The target is a transcription regulator TrmB N-terminal domain-containing protein from Desulfoluna.

Target sequence: MHMDQKIFTLGLPTETVSCYLLLTGLADQDLPLTRRGVEPLWAGDAAGFHAALGELERRGVIAIPEEADAPLRLLPPEMWRD

Starting nanobody, numbered sequentially along the chain: EVQLVESGGGLVQAGGSLRLFCAASGFTSGILLNAWLRQAPGKRREWVALIYGTGRTYYADSVKDRFTISRDNAKNTVSLQMNSLKPEDTAIYFCARLTLDNGLLWGQGTQVTVSS

This is the structural model for those sequences.
Amino acid sequence: MHMDQKIFTLGLPTETVSCYLLLTGLADQDLPLTRRGVEPLWAGDAAGFHAALGELERRGVIAIPEEADAPLRLLPPEMWRD
Amino acid sequence: EVQLVESGGGLVQAGGSLRLFCAASGFTSGILLNAWLRQAPGKRREWVALIYGTGRTYYADSVKDRFTISRDNAKNTVSLQMNSLKPEDTAIYFCARLTLDNGLLWGQGTQVTVSS
Repeated sequence: MHMDQKIFTLGLPTETVSCYLLLTGLADQDLPLTRRGVEPLWAGDAAGFHAALGELERRGVIAIPEEADAPLRLLPPEMWRD
Repeated sequence: EVQLVESGGGLVQAGGSLRLFCAASGFTSGILLNAWLRQAPGKRREWVALIYGTGRTYYADSVKDRFTISRDNAKNTVSLQMNSLKPEDTAIYFCARLTLDNGLLWGQGTQVTVSS
């Protein structure tokens, strides 16, 4: 179980929340969370995808590895920032 | 082209019920989640209810125990049963679907108006 409803309390744009739900949907099926694997499923352009990931990282929701082929990590809610 | 189409919206008195439906055209595989969102006048669109491919469900606190999301894979439909409706539930309701084939898609929305 990777989804946490606290995501809805952070005041994030709907597009950024959608990115979180995309990641948790994949994680729930044990699918890889690499940026290259996830980006094709994103509804918008690449700039929007990277902006949404950046916002999630700034709020402590995810950790983005330096290697593009390494999986993103979903962080526990106690690490999330307002 | 895959399209999501909402139906079942309308005008209802406070305390009443409505059932919304979301139908998807075309072939569907690899469903990761289905969802309902809503947008009230002057407010941003918000997530209301989710159902994951595994069957797990999540609800916004404001609708918990009043709304129920369900998925019928044979009919390729998702529904939202809304009970004990309040004027603050007035909004345009959108369905959303995330699949491996098409990514995230939204429908056009259906109006729900709850009168006091």

All structures and effects described here are model predictions, and none has been checked by experiment.

The first step changes the binder's leucine 33 to glutamine and tyrosine 59 to arginine. Leu33, in CDR1, rests against target Leu21, and the backbone of Tyr59, in CDR2, hydrogen-bonds to target Gln5. The variant ranks far lower than the starting design, which remains the baseline. No reliable complex is predicted. A polar amide may suit Leu21 poorly, but the two effects cannot be separated.

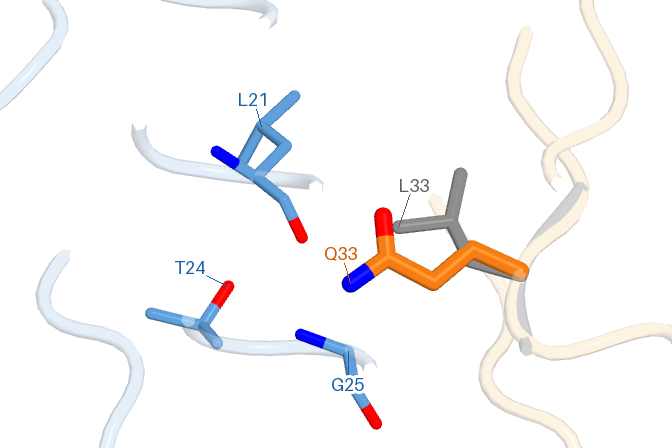
Leucine 33 to glutamine, overlaid on the earlier pose near target Leu21, Thr24 and Gly25, with the old side chain gray, the new one orange and target residues blue. These views use one predicted model apiece and draw its polar contacts as dashes; the description keeps to bonds found in a majority of the models.

Step 2 changes arginine 56 to lysine, tyrosine 59 to lysine and threonine 99 to leucine. Arg56, in CDR2, contacts target Met1 and forms a salt bridge with Asp28. Tyr59 makes its backbone bond to Gln5, and Thr99, in CDR3, grazes target Leu41. The combination is expected to hurt greatly. Its placement is uncertain, leaving no contacts to interpret, although it shares with step 1 a positive charge in place of Tyr59.

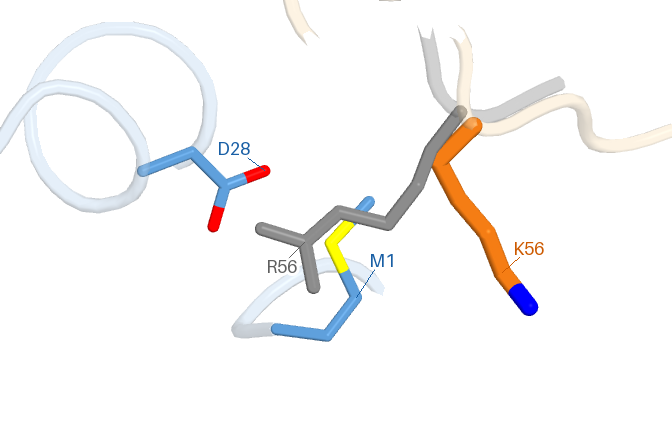
Arginine 56 to lysine, with target Met1 and Asp28.

Step 3 makes two CDR3 substitutions, leucine 100 to alanine and glycine 103 to arginine. Leu100 lies against target Leu31, while Gly103 only brushes target Leu41. This variant ranks far below the baseline and has no dependable pose. Alanine removes nonpolar surface and arginine adds bulk and charge near a leucine, so either could be responsible.

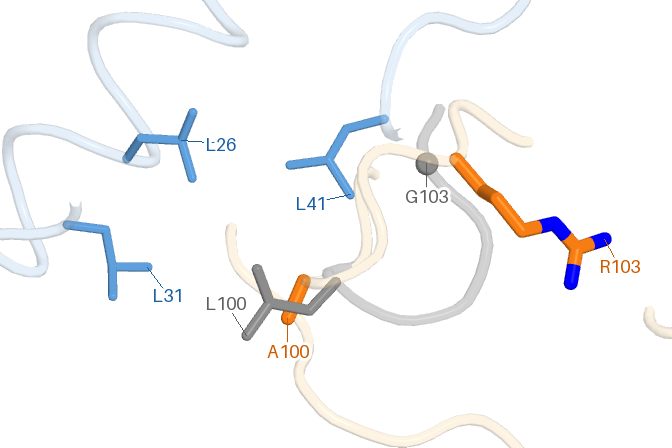
Leucine 100 to alanine and glycine 103 to arginine, overlaid on the earlier pose near target Leu26, Leu31 and Leu41.

Step 4 changes leucine 32 to isoleucine in CDR1, where the leucine touches target Gly25, Leu26 and Gln29. The design ranks lower. Ile32 retains only Gly25, and binder Tyr52 stops packing against target Thr24. Both side chains are equally large and nonpolar, so isoleucine's branch near the backbone probably fits this surface less well.

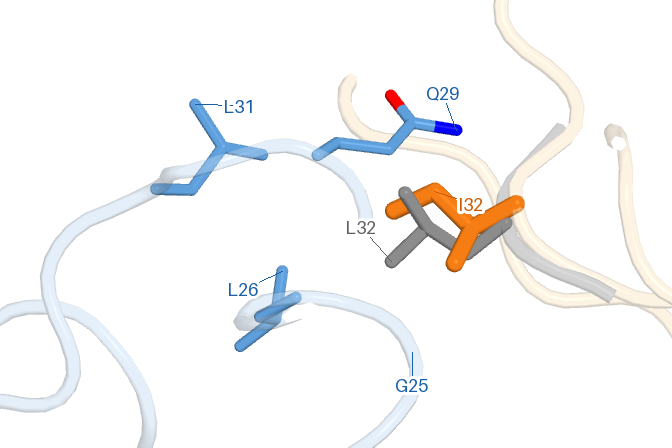
Leucine 32 to isoleucine, with target Gly25, Leu26, Gln29 and Leu31.

Step 5 changes leucine 33 to phenylalanine and tyrosine 52 to phenylalanine. Leu33 contacts target Leu21, and Tyr52, in CDR2, touches target Met3, Thr24, Gly25 and Asp28 and hydrogen-bonds to Thr24. The pair is expected to help, and both substitutions enter the baseline. Phe33 stays on Leu21, while Phe52 lies against Met1 and Met3. Binder Tyr58 trades Met3 for Phe8, and the hydrogen bond to Gln5 now comes from Arg56 instead of Tyr59. A ring without a hydroxyl may suit the two methionines, but neither substitution is tested alone.

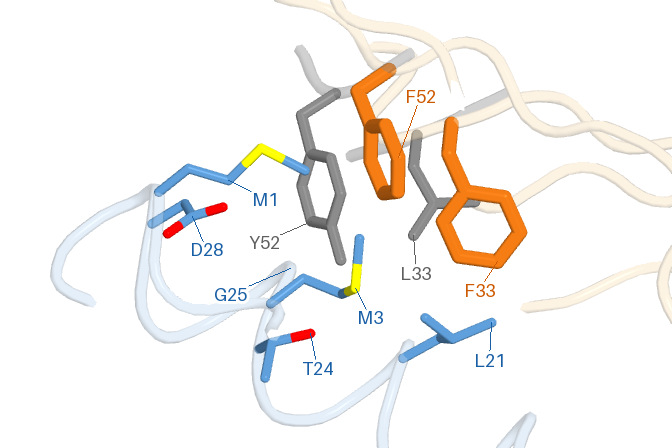
Tyrosine 52 to phenylalanine and leucine 33 to phenylalanine, with target Met1, Met3, Leu21, Thr24, Gly25 and Asp28.

Step 6 combines phenylalanine 33 to leucine, tyrosine 58 to lysine and leucine 98 to arginine. The outgoing residues contact target Leu21, Gln5 and Phe8, and Leu22, respectively. The variant ranks far lower. It binds in a different predicted pose, with Leu33 still on Leu21, Lys58 on Met1, and Arg98 hydrogen-bonding to Ser18 while touching Leu21 and Leu22. The new bonds may not repay the cost of placing charges on largely nonpolar surface.

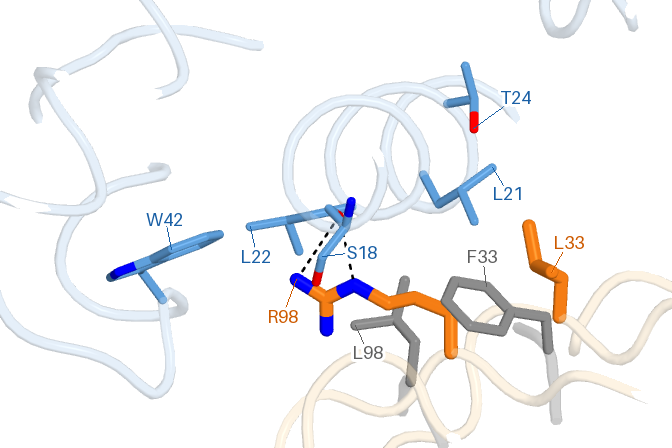
Leucine 98 to arginine and phenylalanine 33 to leucine, with target Ser18, Leu21, Leu22, Thr24 and Trp42.

Step 7 changes arginine 56 to glutamine. In the current baseline, the arginine touches target Met1 and hydrogen-bonds to Gln5. The variant ranks higher and becomes the baseline. Gln56 keeps the Met1 contact without the Gln5 bond, so the contacts do not explain the gain. With the Asp28 salt bridge already gone, a neutral side chain may simply be easier to accommodate.

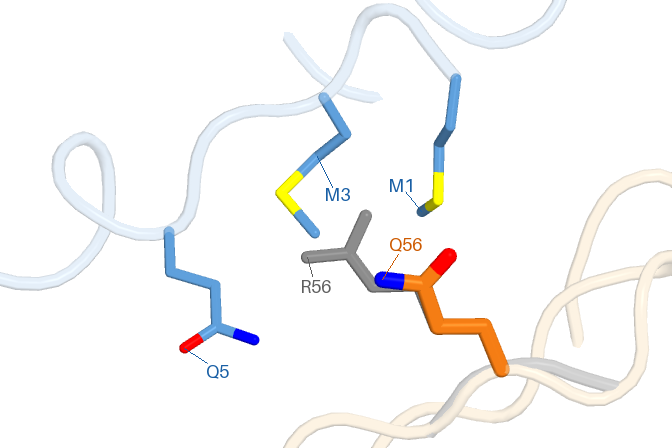
Arginine 56 to glutamine, with target Met1, Met3 and Gln5.

Step 8 changes glutamine 56 to arginine and leucine 98 to phenylalanine. Gln56 touches target Met1, and Leu98, in CDR3, touches target Leu22. Together they are expected to hurt badly. Arg56 stays on Met1, and Phe98 reaches Leu41 as well as Leu22. However, binder Leu104 loses its backbone bond to Leu41, and the framework contacts of Arg45 with target Thr14 and Trp106 with target Ser18 disappear. The ring may displace its neighbors in this setting.

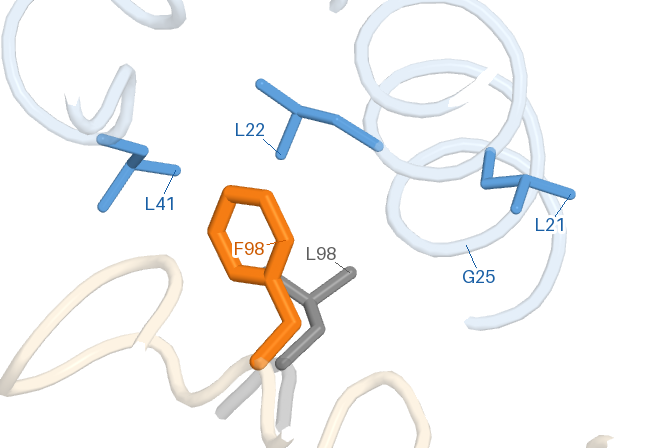
Leucine 98 to phenylalanine, with target Leu21, Leu22, Gly25 and Leu41.

Step 9 pairs glutamine 56 to arginine with leucine 104 to serine. Gln56 contacts target Met1, while Leu104, in CDR3, rests on target Ala43 and shares a backbone hydrogen bond with Leu41. The result ranks far lower. The Met1 and Ala43 contacts survive, but the Leu41 bond is lost and binder Trp106 leaves Ser18, suggesting that this end of the loop sits less securely.

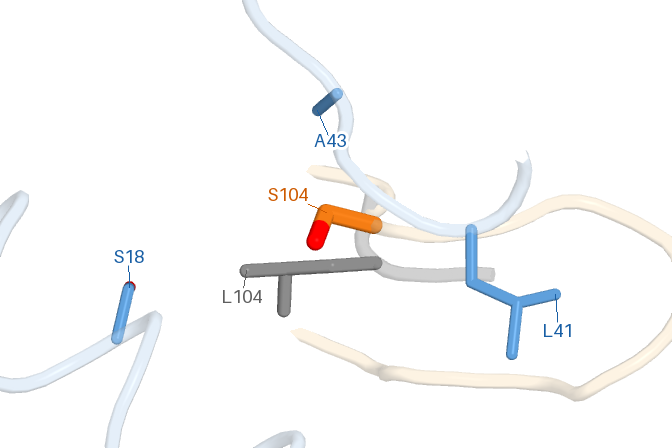
Leucine 104 to serine, with target Ser18, Leu41 and Ala43.

Step 10 changes serine 29 to phenylalanine, glutamine 56 to arginine and leucine 98 to phenylalanine. Ser29, in CDR1, has no persistent target contact, and the other two touch target Met1 and Leu22. The variant falls far below the baseline in rank. Phe29 finds no steady partner, while Arg56 and Phe98 keep the existing ones. Binder Leu32 exchanges Gln29 for Leu26, and Phe52 gains Leu21. As in step 8, the Thr14 contact of Arg45 and the Leu41 bond of Leu104 are lost, which may outweigh the added packing.

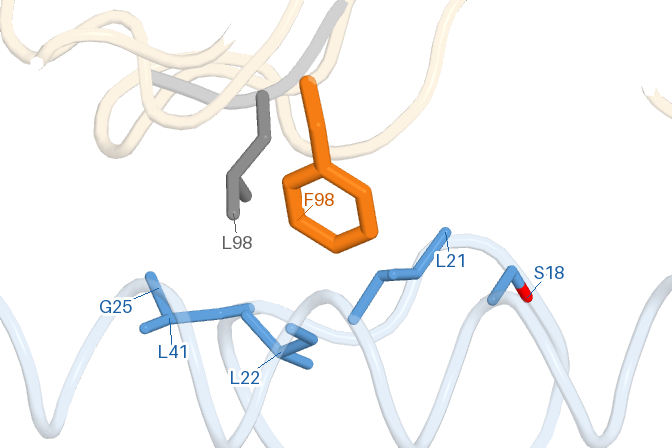
Leucine 98 to phenylalanine, with target Ser18, Leu21, Leu22, Gly25 and Leu41.

Step 11 changes leucine 32 to serine, phenylalanine 52 to leucine and tyrosine 58 to glycine. These residues cover target Gly25 and Gln29, Met1 and Met3, and Gln5 and Phe8, respectively. The set is expected to hurt severely. The binder cannot be placed with confidence, plausibly because three packing side chains shrink at once.

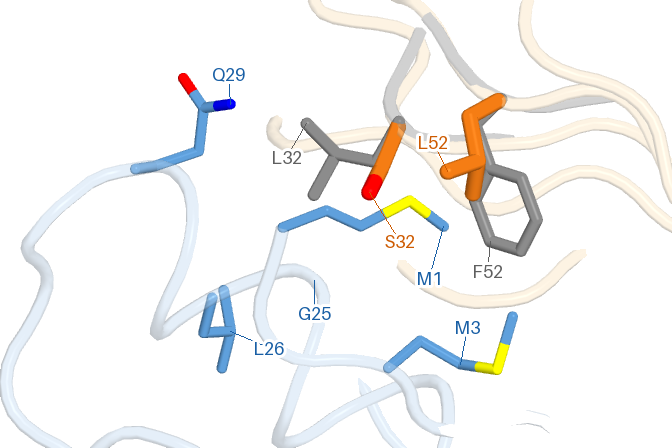
Leucine 32 to serine and phenylalanine 52 to leucine, overlaid on the earlier pose near target Met1, Met3, Gly25, Leu26 and Gln29.

Step 12 changes leucine 100, which contacts target Leu31, to tyrosine. The design ranks far lower. Tyr100 touches the same residue and gains no other, while binder Trp106 loses Ser18. The larger ring may shift CDR3, though the contacts account only partly for so large a drop.

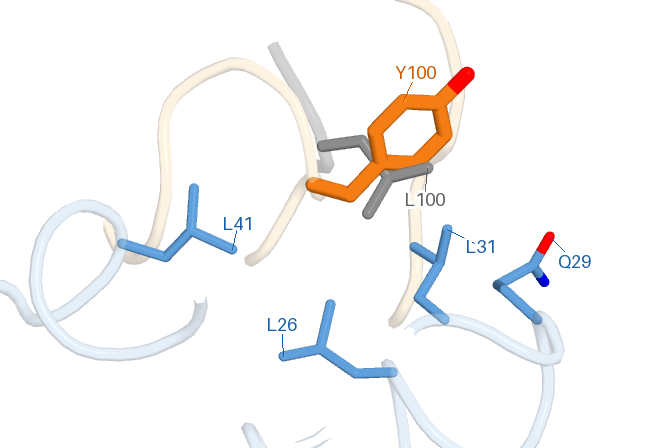
Leucine 100 to tyrosine, with target Leu26, Gln29, Leu31 and Leu41.

Step 13 tests leucine 104 to serine alone, at the position that contacts target Ala43 and bonds to the Leu41 backbone. It is expected to hurt greatly. Ser104 keeps Ala43 but loses the bond, and binder Arg45 and Trp106 lose Thr14 and Ser18. Serine is therefore unfavorable on this baseline even without Arg56, perhaps because leucine's bulk helps position the loop.

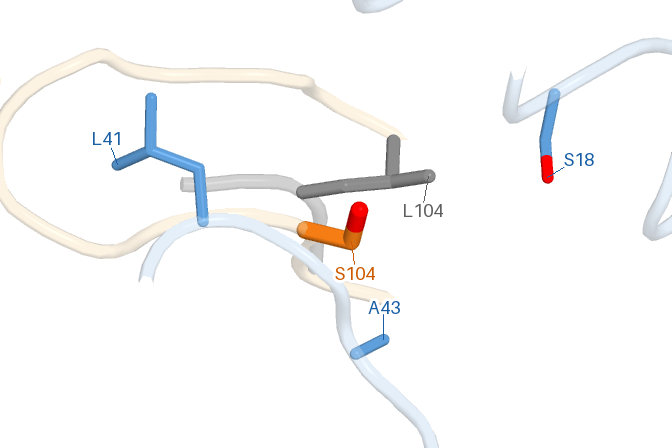
Leucine 104 to serine, with target Ser18, Leu41 and Ala43.

Step 14 tests leucine 98 to phenylalanine alone, opposite target Leu22. The variant ranks far lower. Phe98 again adds Leu41, and binder Arg45 again loses Thr14. The same loss in steps 8 and 10 suggests that fitting the ring among these neighbors disturbs the interface.

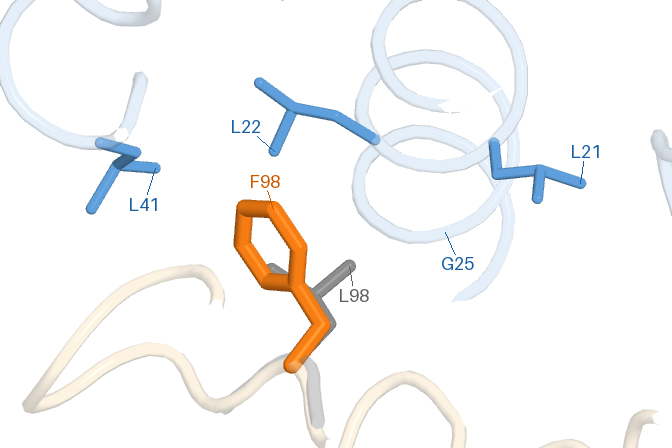
Leucine 98 to phenylalanine, with target Leu21, Leu22, Gly25 and Leu41.

Step 15 combines phenylalanine 33 to leucine, leucine 98 to phenylalanine and leucine 104 to serine. Phe33 contacts target Leu21, Leu98 contacts Leu22, and Leu104 contacts Ala43 and bonds to Leu41. The variant ranks higher, and all three substitutions join the baseline. Leu33 holds Leu21, and Phe98 now spans Ser18, Leu21 and Leu22. Ser104 keeps Ala43 and the backbone bond, and also hydrogen-bonds to the Leu41 backbone through its side chain. The backbone of binder Ile31 bonds to target Gln29, Leu32 gains Leu26 and Phe52 gains Gly25, although Arg45 still loses Thr14. Since Phe98 and Ser104 each hurt alone, the benefit appears to depend on context. Smaller residues at 33 and 104 may give the ring room to settle against the target helix.

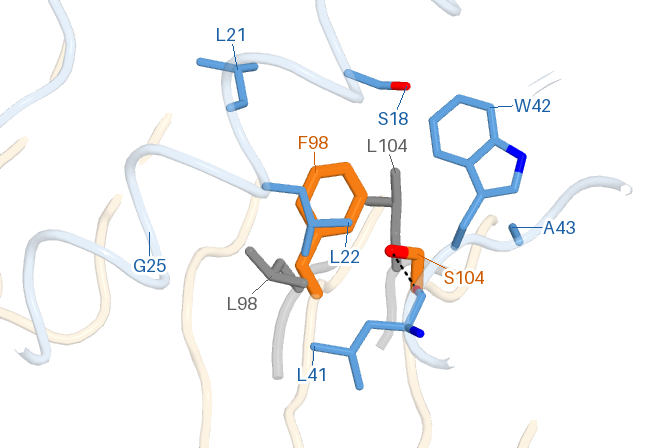
Leucine 104 to serine and leucine 98 to phenylalanine, with target Ser18, Leu21, Leu22, Gly25, Leu41, Trp42 and Ala43.

Step 16 changes tyrosine 58 to lysine, phenylalanine 98 to leucine and threonine 99 to methionine. Tyr58 covers target Met3, Gln5 and Phe8, Phe98 covers Ser18, Leu21 and Leu22, and Thr99 makes marginal contact with Leu41. The combination ranks far lower and is not retained. No trustworthy pose emerges, and removing two well-packed rings is a likely contributor.

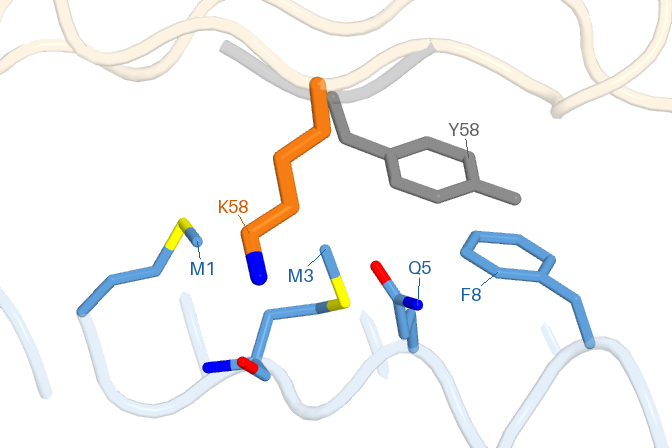
Tyrosine 58 to lysine, overlaid on the earlier pose near target Met1, Met3, Gln5 and Phe8.

The best design is that of step 15, which ranks far higher than the start and has a confidently predicted interface. It differs from the start by Phe52, Gln56, Phe98 and Ser104.

Final sequence: EVQLVESGGGLVQAGGSLRLFCAASGFTSGILLNAWLRQAPGKRREWVALIFGTGQTYYADSVKDRFTISRDNAKNTVSLQMNSLKPEDTAIYFCARFTLDNGSLWGQGTQVTVSS

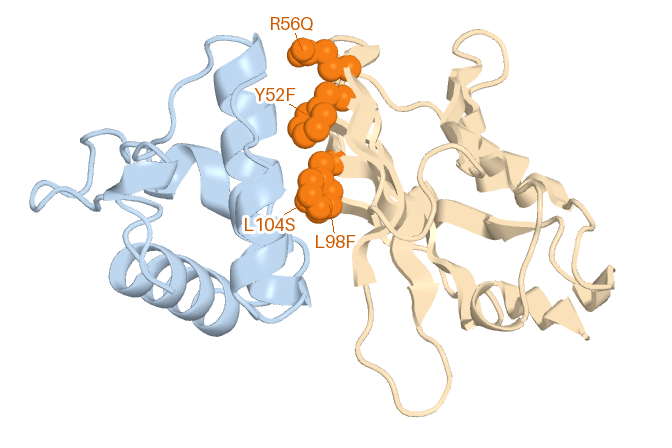
The final complex, with the target pale blue, the binder pale orange and the side chains that differ from the start as orange spheres.

For this target, the predictions favor nonpolar coverage of the helical surface around Ser18, Leu21 and Leu22. Binder Leu33 and Phe98 supply it, together with Trp47, Leu50 and Trp106, which are never varied. Near the target's N terminus, they favor aromatic rings at binder positions 52 and 58 against Met1, Met3 and Phe8, and neutral glutamine over arginine at 56. Leucine is preferred at 32, against target Gly25, Leu26 and Gln29, and at 100, against Leu31. Hydrogen bonds complete the modelled interface, running from binder Ile31 to Gln29, and from Arg44, Gln56 and Ser104 to the backbones of target Leu12, Met1 and Leu41.

The predictions argue against isoleucine at 32, tyrosine at 100 and shrinking several packing residues together. New positive charges at 58, 59, 98 or 103 also appear only in much lower-ranked designs, though always alongside other substitutions. Phe98 and Ser104 are favored as a set with Leu33, since either one introduced alone beside Phe33 is expected to hurt greatly.